Scientist: The target is a flavodoxin from Mycoplasmatota, a small electron-transfer protein. What is the site like?

Colleague: It is a strongly acidic surface of loops and neighbouring helices, with exposed hydrophobic side chains among the charges. The structures are all modelled, and every outcome is a prediction drawn from them, not a measurement.

Scientist: Here is the target sequence: MAILVVYWTGTGNTEIMAEKLHEGILEAGVEADLKQIDDCLPDDVLNYDKVAIGCPSMGIEELEPEEFLPWYDDVEPILGDKPLLIFGSYGWGEGEWMDYWQDRVKGLGLNLFEEGIKINSTPSTKEQQMIKEMGMRFALK

And here is the starting design, a 73-residue minibinder: NIEKIEAKIEIVKKEIRELYAEFDIFKENKGLFSEGERKEIHNIFRPEARYKIELLRELWKELKKEKRKAAAQ

Predicted structure:
């Protein structure tokens, strides 16, 4: 089976992260799909061995509430023991939305692979390489 | 019942958008504020955002429940 990289993006920064993560997974020799949440029903996650989920900080250090959260609230209960990676970009704060998100994930006993990936604003070339290397590790573990 | 829940959802979405519009003045001028000032602004706006988002999340739960009941008919 394959890995799913699924995301919501506003200004495109989280999309860059998702693309680089997906690249790293493919370079590790593992099959992976790259989808926006609009192209992924919550139950589709059941078809994958591992899931990477991306959402930026919206407004002031919150997950996107109009499209992402309703989708995510349906996904979260069915993730089971699947290895989970979470990621996104932020602008205003210090990435507190990711701290809260990973605490939520850990509190539910989900199988979080590593601390969530947070990048301030547009990912640099160096940061994009780091994310790709994360994708390779996620794929091979 | 579904229609009422949907109407409430739209009201709360509008309130969130209005709150974020107020916050955008600070976000667009982030560089004018010290780290301490940004933390103060953060602590003023975020609790209101969290409250409204939690309310929206509860309304989504309510809507999903009502839609499942209707689909079972």
């Amino acid at each position: 089976m394959a890995i799913l990289v699924v995301y919501w993006t506003g200004t495109g920064n989280t999309e860059i992260m998702a693309e680089k993560l997906h690249e790293g997974i493919l370079e590790a020799g593992v099959e992976a799909d790259l989808k926006q949440i609009d192209d992924c029903l919550p139950d589709d996650v059941l078809n994958y061995d591992k899931v990477a989920i991306g959402c930026p900080s919206m407004g002031i250090e919150e997950l996107e509430p109009e499209e992402f959260l309703p989708w995510y609230d349906d996904v979260e209960p069915i993730l089971g023991d699947k290895p989970l990676l979470i990621f996104g970009s932020y602008g205003w704060g210090e990435g507190e939305w990711m701290d809260y998100w990973q605490d939520r994930v850990k509190g539910l006993g989900l199988n979080l692979f590593e601390e969530g990936i947070k990048i301030n604003s547009t990912p640099s070339t160096k940061e994009q390489q780091m994310i790709k290397e994360m994708g390779m590790r996620f794929a091979l573990k | 019942n579904i229609e009422k829940i949907e109407a409430k959802i739209e009201i709360v979405k509008k309130e969130i958008r209005e709150l974020y519009a107020e916050f955008d003045i600070f976000k667009e001028n982030k560089g004018l504020f010290s780290e301490g000032e940004r933390k103060e602004i953060h602590n003023i706006f975020r609790p209101e955002a969290r409250y409204k988002i939690e309310l929206l999340r509860e309304l989504w739960k309510e809507l999903k429940k009502e839609k499942r009941k209707a689909a079972a008919q």

How do they meet?

Colleague: Two binder helices lie across the site. The binder's Tyr20, Phe23, Phe26, Ile41 and Phe45 cover a patch formed by the target's Met58, Gly59, Ile60 and Trp92. Binder arginines and a lysine pair with the target's Glu62, Glu66, Asp73 and Asp74. This design is the first baseline, and a mutant replaces the baseline only by outranking it.

Scientist: What happens when the binder takes Tyr20 to Ile and Phe26 to Ile?

Colleague: Both are in the first helix, where Tyr20 rests on the target's Met58 and Gly59, and Phe26 on its Trp92. Predicted affinity falls. Ile20 contacts target Ile60 instead, Ile26 hardly reaches Trp92, and binder Lys30 loses its hydrogen bonds to the target backbone. The smaller side chains probably cover these loops less well than rings do, though the two effects can't be separated.

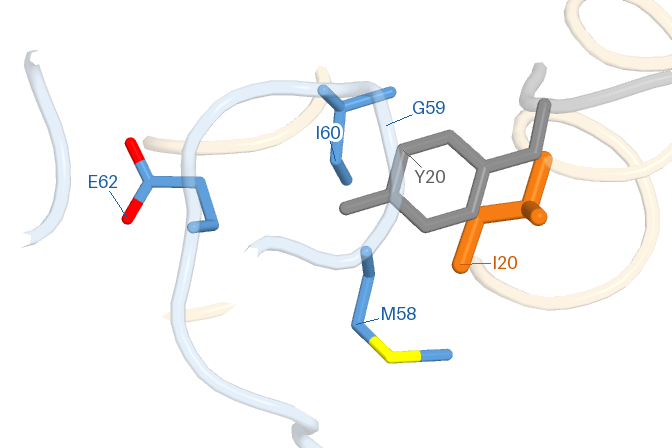
Tyr20 to Ile near target Met58, Gly59 and Ile60, with the old side chain gray, the new one orange and target residues blue. Here and below, any dashes link polar atoms that lie close in one sampled model; only those that persist from model to model count as bonds in the text.

Scientist: And Ile41 to Trp with Arg57 to Lys?

Colleague: These are in the second helix. Ile41 touches target Trp92, while Arg57 forms a salt bridge with target Asp73, close to the like charge of target Arg104. The mutant is predicted to bind far more weakly. It has no reliable bound arrangement, so contacts can't explain the result. Crowding by tryptophan and the shorter reach of lysine are both possibilities.

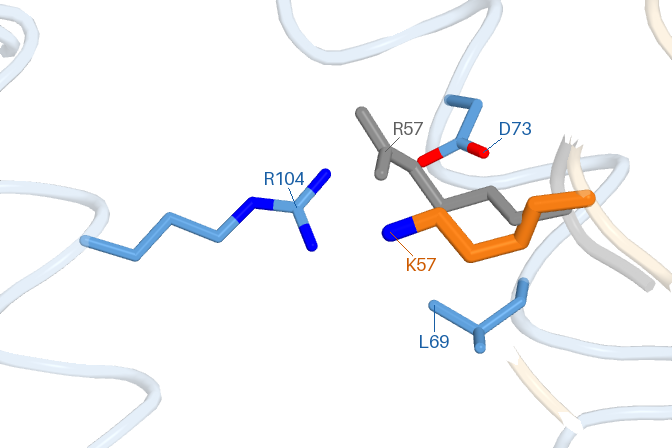
Arg57 to Lys, with target Leu69, Asp73 and Arg104.

Scientist: Suppose Arg57 to Lys comes with Lys30 to Arg.

Colleague: Arg57 again starts out paired with Asp73. Lys30, in the first helix, lies against target Trp92 and hydrogen-bonds to the backbone there and at Gly91. This mutant is inferior by the score. Arg30 keeps those contacts and adds a salt bridge to target Glu94, but Lys57 loses Asp73 while staying near Arg104. Binder Arg46 also loses a hydrogen bond to the target backbone. The losses seem to outweigh the new pairing.

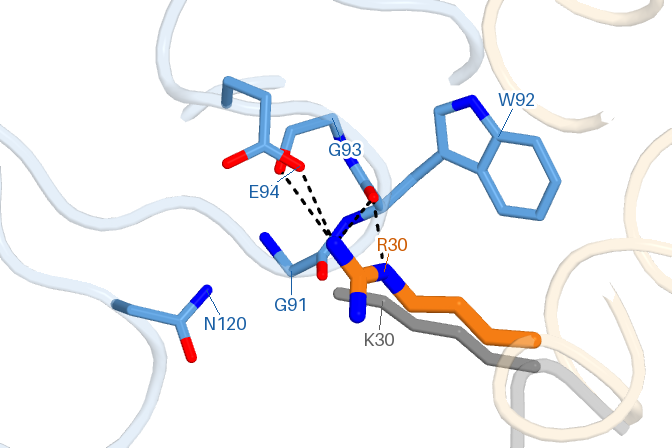
Lys30 to Arg, with target Gly91, Trp92 and Glu94.

Scientist: What about Arg68 to Ala?

Colleague: Arg68 sits late in the second helix and has no lasting contact with the target. Predicted affinity is about the same, so the baseline stays. Alanine makes no steady contact either, which suggests the position is outside the interface.

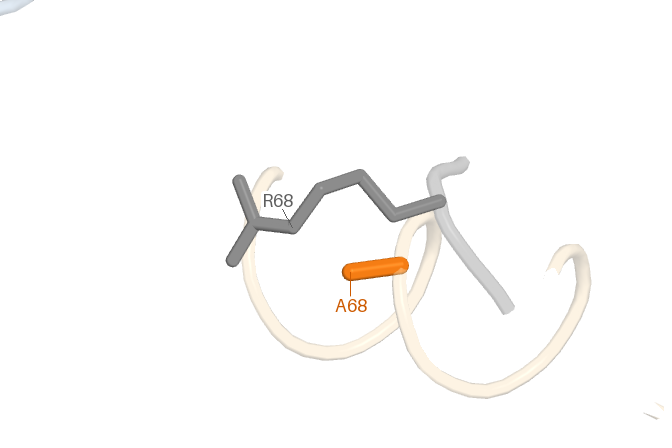
Arg68 to Ala, with no target residue near enough to be drawn.

Scientist: How do Arg17 to Lys and Lys30 to Val fare?

Colleague: Arg17, in the first helix, forms a salt bridge with target Glu66, and Lys30 holds the backbone of target Gly91 and Trp92. Predicted affinity decreases. Lys17 finds no steady partner, and Val30 touches Trp92 without the hydrogen bonds. The salt bridge from binder Arg50 to target Glu62 also goes, as does the contact from binder Tyr20 to target Met58. Lost polar contacts are a plausible cause, but neither mutation can be singled out.

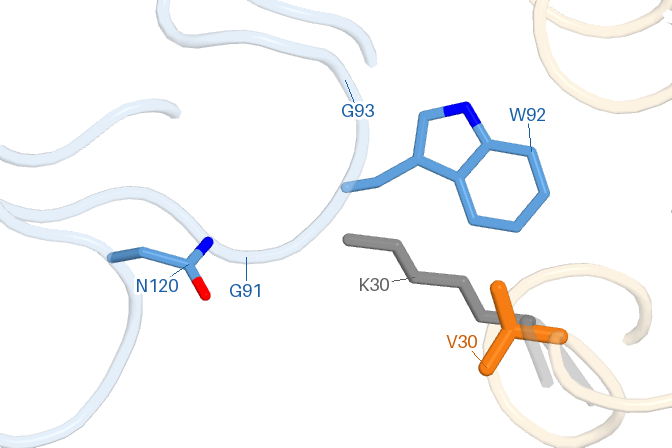
Lys30 to Val, beside target Gly91, Trp92 and Gly93.

Scientist: What does Ile53 to Val do?

Colleague: Ile53, midway along the second helix, nestles against the target's Glu62 and Pro65. The mutant is level with the baseline by the score and isn't kept. Valine touches the same two residues, so the extra methyl group of isoleucine appears dispensable.

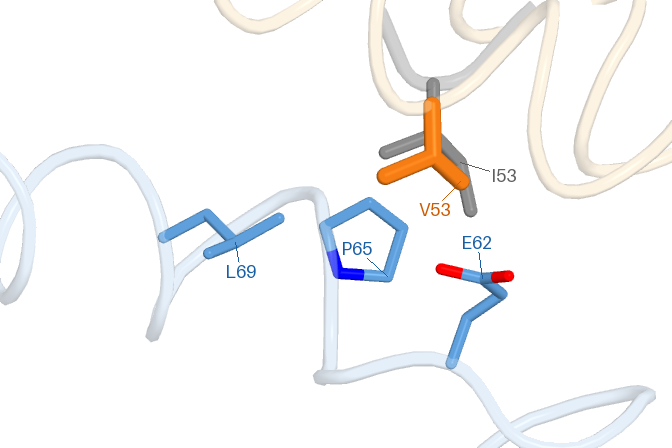
Ile53 to Val, with target Glu62, Pro65 and Leu69.

Scientist: And Lys13 to Leu together with Phe45 to Arg?

Colleague: Lys13, in the first helix, leans on target Glu66, and Phe45, in the second, covers target Ile60. Predicted affinity falls sharply, and the binder can't be placed with confidence. Putting a charge against a hydrophobic residue may be costly, as may removing one beside a glutamate, but there are no contacts to confirm either idea.

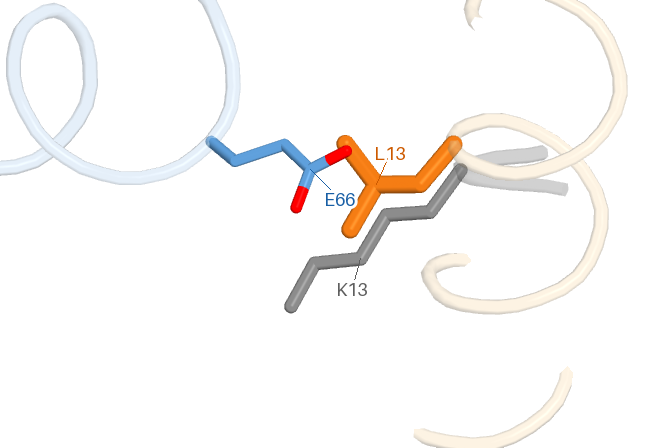
Lys13 to Leu near target Glu66, with the mutant overlaid on the baseline's pose.

Scientist: What comes of Ala49 to Ser and Arg50 to His?

Colleague: They are neighbours in the second helix. Ala49 only grazes target Ile60, while Arg50 lies along target Glu62 and forms a salt bridge with it. Predicted affinity rises, and this mutant becomes the baseline. His50 hydrogen-bonds to Glu62, Ser49 lightly brushes Ile60 and Glu62, and binder Arg46 gains a hydrogen bond to the Ile60 backbone. Binder Tyr20 trades target Met58 for Ile60. The pair may let this target loop settle more snugly, though the credit can't be divided.

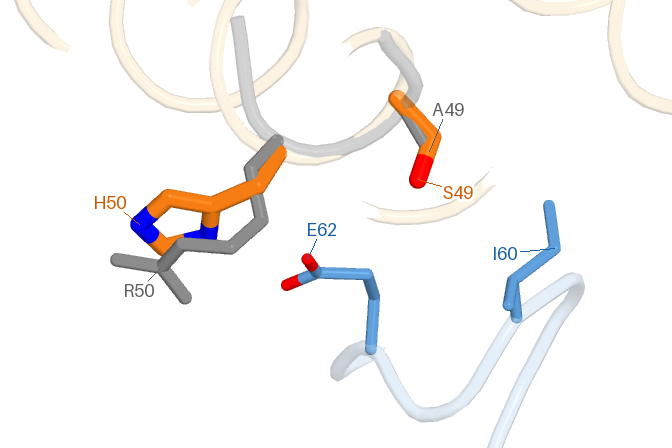
Arg50 to His and Ala49 to Ser, with target Ile60 and Glu62.

Scientist: From there, what about Lys27 to Leu and Arg57 to Tyr?

Colleague: In this baseline, Lys27 of the first helix touches target Trp92, and Arg57 rests on target Leu69 while pairing with Asp73. The mutant is far inferior by the score. Leu27 contacts target Gly91 and Trp92, and Tyr57 lies against Asp73 and hydrogen-bonds to it. A neutral hydroxyl may be a poor substitute for a charge, although this pair alone can't establish that.

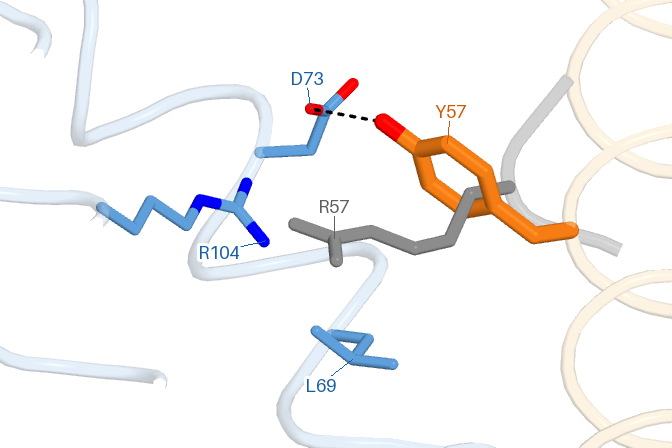
Arg57 to Tyr, with target Leu69, Asp73 and Arg104.

Scientist: How about Arg17 to Glu with Tyr20 to Ser?

Colleague: Arg17 pairs with target Glu66, and Tyr20 now spans the target's Gly59, Ile60 and Pro65. This one is predicted to bind more weakly. Glu17 puts a negative charge next to Glu66, and Ser20 scarcely reaches Gly59. Repulsion and lost packing could both contribute, despite a new salt bridge between binder Arg38 and target Glu94.

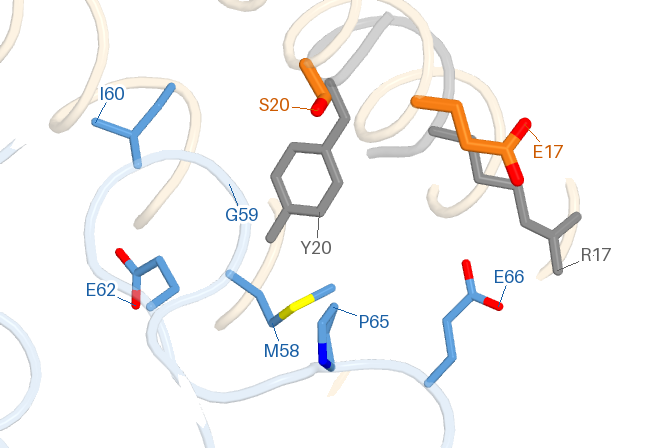
Tyr20 to Ser and Arg17 to Glu, with target Gly59, Ile60, Pro65 and Glu66.

Scientist: What does Arg57 to Tyr do by itself?

Colleague: It removes the arginine that touches target Leu69 and pairs with Asp73. Predicted affinity decreases steeply. Tyrosine again touches and hydrogen-bonds to Asp73, but the salt bridge and the Leu69 contact are gone. So this mutation is enough for a large loss without Leu27. Since lysine also fails to pair with Asp73, the position probably needs arginine's reach as well as its charge.

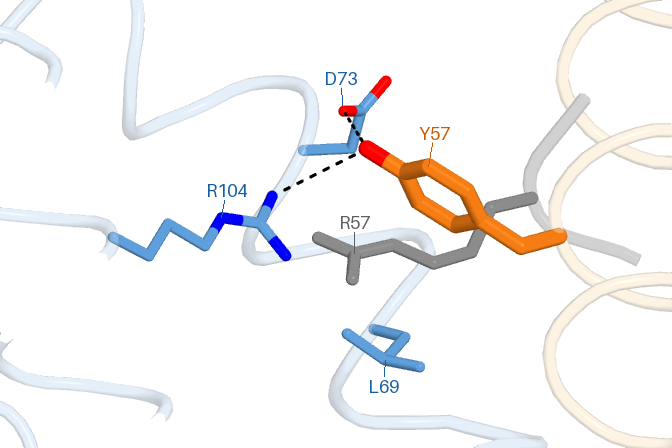
Arg57 to Tyr as a single mutation, beside target Leu69, Asp73 and Arg104.

Scientist: And Lys30 to Ile?

Colleague: Lys30 still touches target Trp92 and bonds to the backbone of Gly91 and Trp92. Predicted affinity is essentially unchanged, and lysine stays. Ile30 keeps only the packing, while new hydrogen bonds join binder Tyr20 to target Glu62 and binder Lys27 to the backbone of target Gly59. These may compensate, or the Lys30 bonds may matter little. That hints that the earlier loss with Val30 owes more to Arg17 to Lys, though the baseline differs.

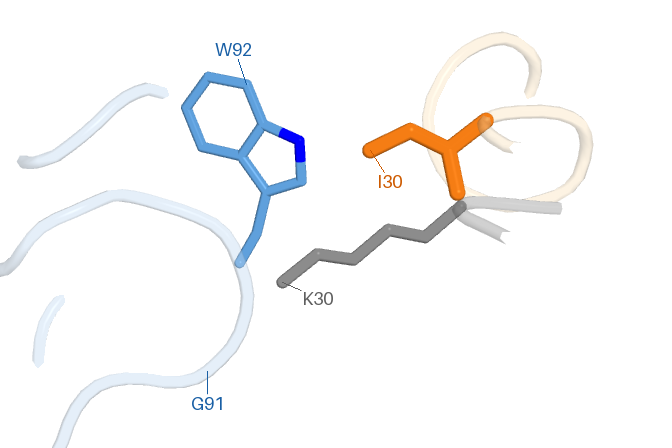
Lys30 to Ile, with target Gly91 and Trp92.

Scientist: What if Ile53 to Val is combined with Trp60 to His?

Colleague: Ile53 contacts target Glu62 and Pro65, and the binder's Trp60, further along the second helix, sits on target Pro70. The mutant is superior by the score, so both mutations join the baseline. Val53 and His60 keep the same partners, and binder Tyr20 regains target Met58. Valine alone makes no difference on the starting design, which points to His60 or the combination, but the contacts offer no clear reason.

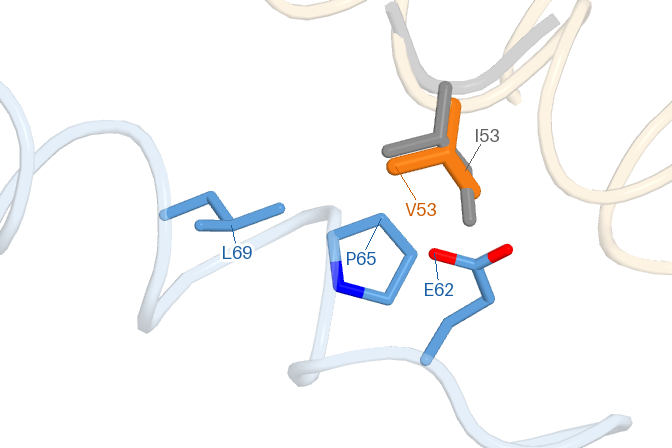
Ile53 to Val, beside target Glu62, Pro65 and Leu69.

Scientist: What happens with Tyr20 to Trp?

Colleague: Tyr20 lies over the target's Met58, Gly59, Ile60 and Pro65. With tryptophan the design is predicted to bind more tightly, and it becomes the baseline. Trp20 keeps Met58, Gly59 and Pro65 and reaches target Glu62 in place of Ile60. Binder His50 adds a backbone hydrogen bond with Glu62, and binder Lys61 meets target Asp73. A broad ring probably covers this loop best, which fits the losses in the mutants carrying Ile20 or Ser20.

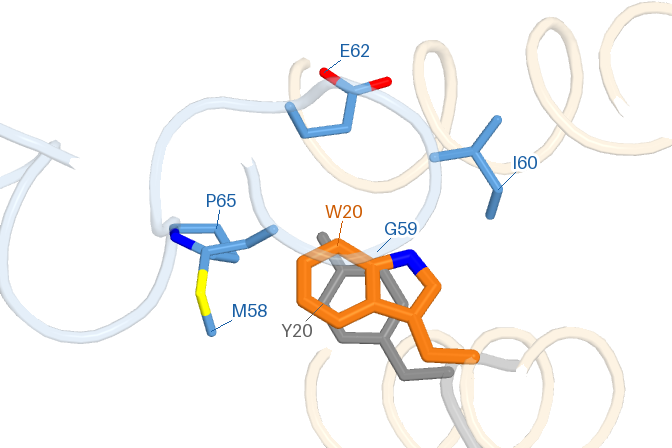
Tyr20 to Trp, with target Met58, Gly59, Ile60, Glu62 and Pro65.

Scientist: And Val12 to Thr with Arg46 to Lys?

Colleague: Val12, in the first helix, has no steady target partner. Arg46, in the second, hydrogen-bonds to the backbone of target Ile60 and Glu61, pairs with its Glu62, and touches its Ile60 and Tyr100. Predicted affinity holds about steady, and neither mutation is kept. Thr12 has no steady partner either, while Lys46 retains everything but Tyr100, which probably explains the tolerance.

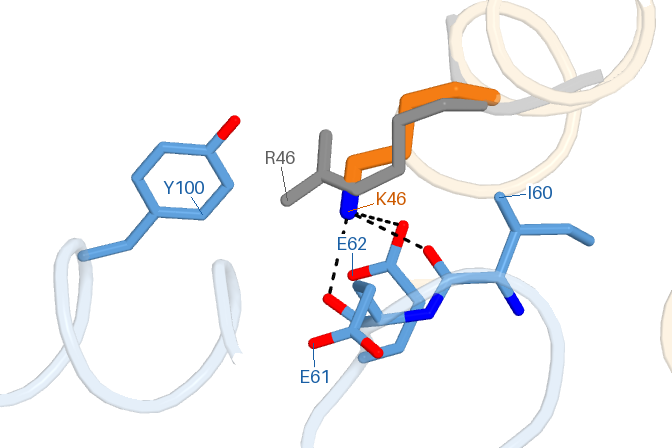
Arg46 to Lys, with target Ile60, Glu61, Glu62 and Tyr100.

Scientist: What about Arg46 to Lys alone?

Colleague: Arg46 starts with the same hold on the target loop and Tyr100. The score again shows no real difference, so arginine remains. Lysine preserves the hydrogen bonds and salt bridge but misses Tyr100, and binder His50 loses its packing against Glu62. Either positive side chain seems to serve here.

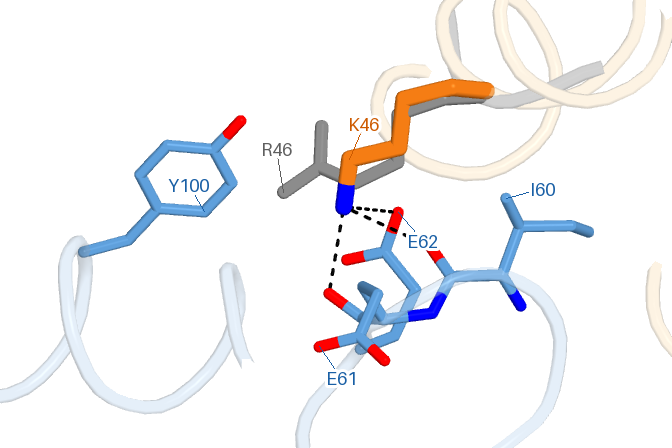
Arg46 to Lys as a single mutation, beside target Ile60, Glu61, Glu62 and Tyr100.

Scientist: Which design is best overall?

Colleague: The one carrying Tyr20 to Trp, Ala49 to Ser, Arg50 to His, Ile53 to Val and Trp60 to His. It is predicted to bind far more tightly than the start, and its interface is modelled with confidence.

Its sequence is: NIEKIEAKIEIVKKEIRELWAEFDIFKENKGLFSEGERKEIHNIFRPESHYKVELLRELHKELKKEKRKAAAQ

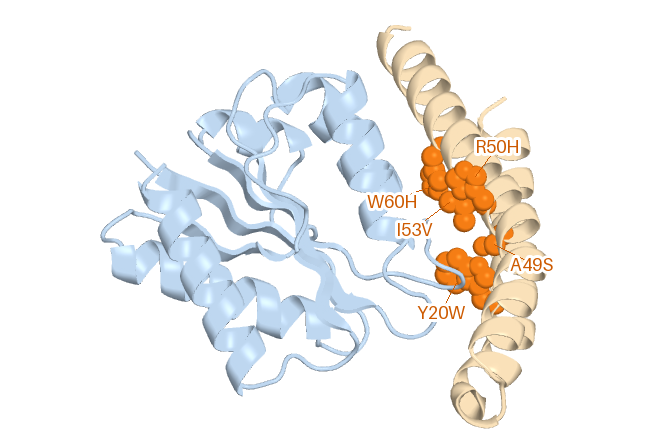
The whole final complex, with the target pale blue, the binder pale orange and the side chains that differ from the start as orange spheres.

Scientist: So what does this target want from a binder?

Colleague: The predictions favor aromatic cover for its loops, with positive charges that reach its acids. Binder position 20 does best with a large ring, tryptophan, over target Met58, Gly59 and Pro65. Binder Phe23, Phe26, Ile41 and Phe45 cover target Ile60 and Trp92, though none is tested alone. The clearest charge preference is binder Arg57 against target Asp73, with less direct support for binder Arg17 against target Glu66.

Around target Glu62, they favor arginine or lysine at binder position 46, along with Ser49 and His50 as a pair. Binder Val53 and His60 are favored together over the target's prolines, while binder positions 12, 30 and 68 tolerate some change. The predictions argue against tyrosine at 57 and, less certainly because the mutations come in pairs, against lysine at 17 or 57, an acid at 17, smaller side chains at 20 and 26, extra bulk at 41, and leucine at 13 combined with a charge at 45.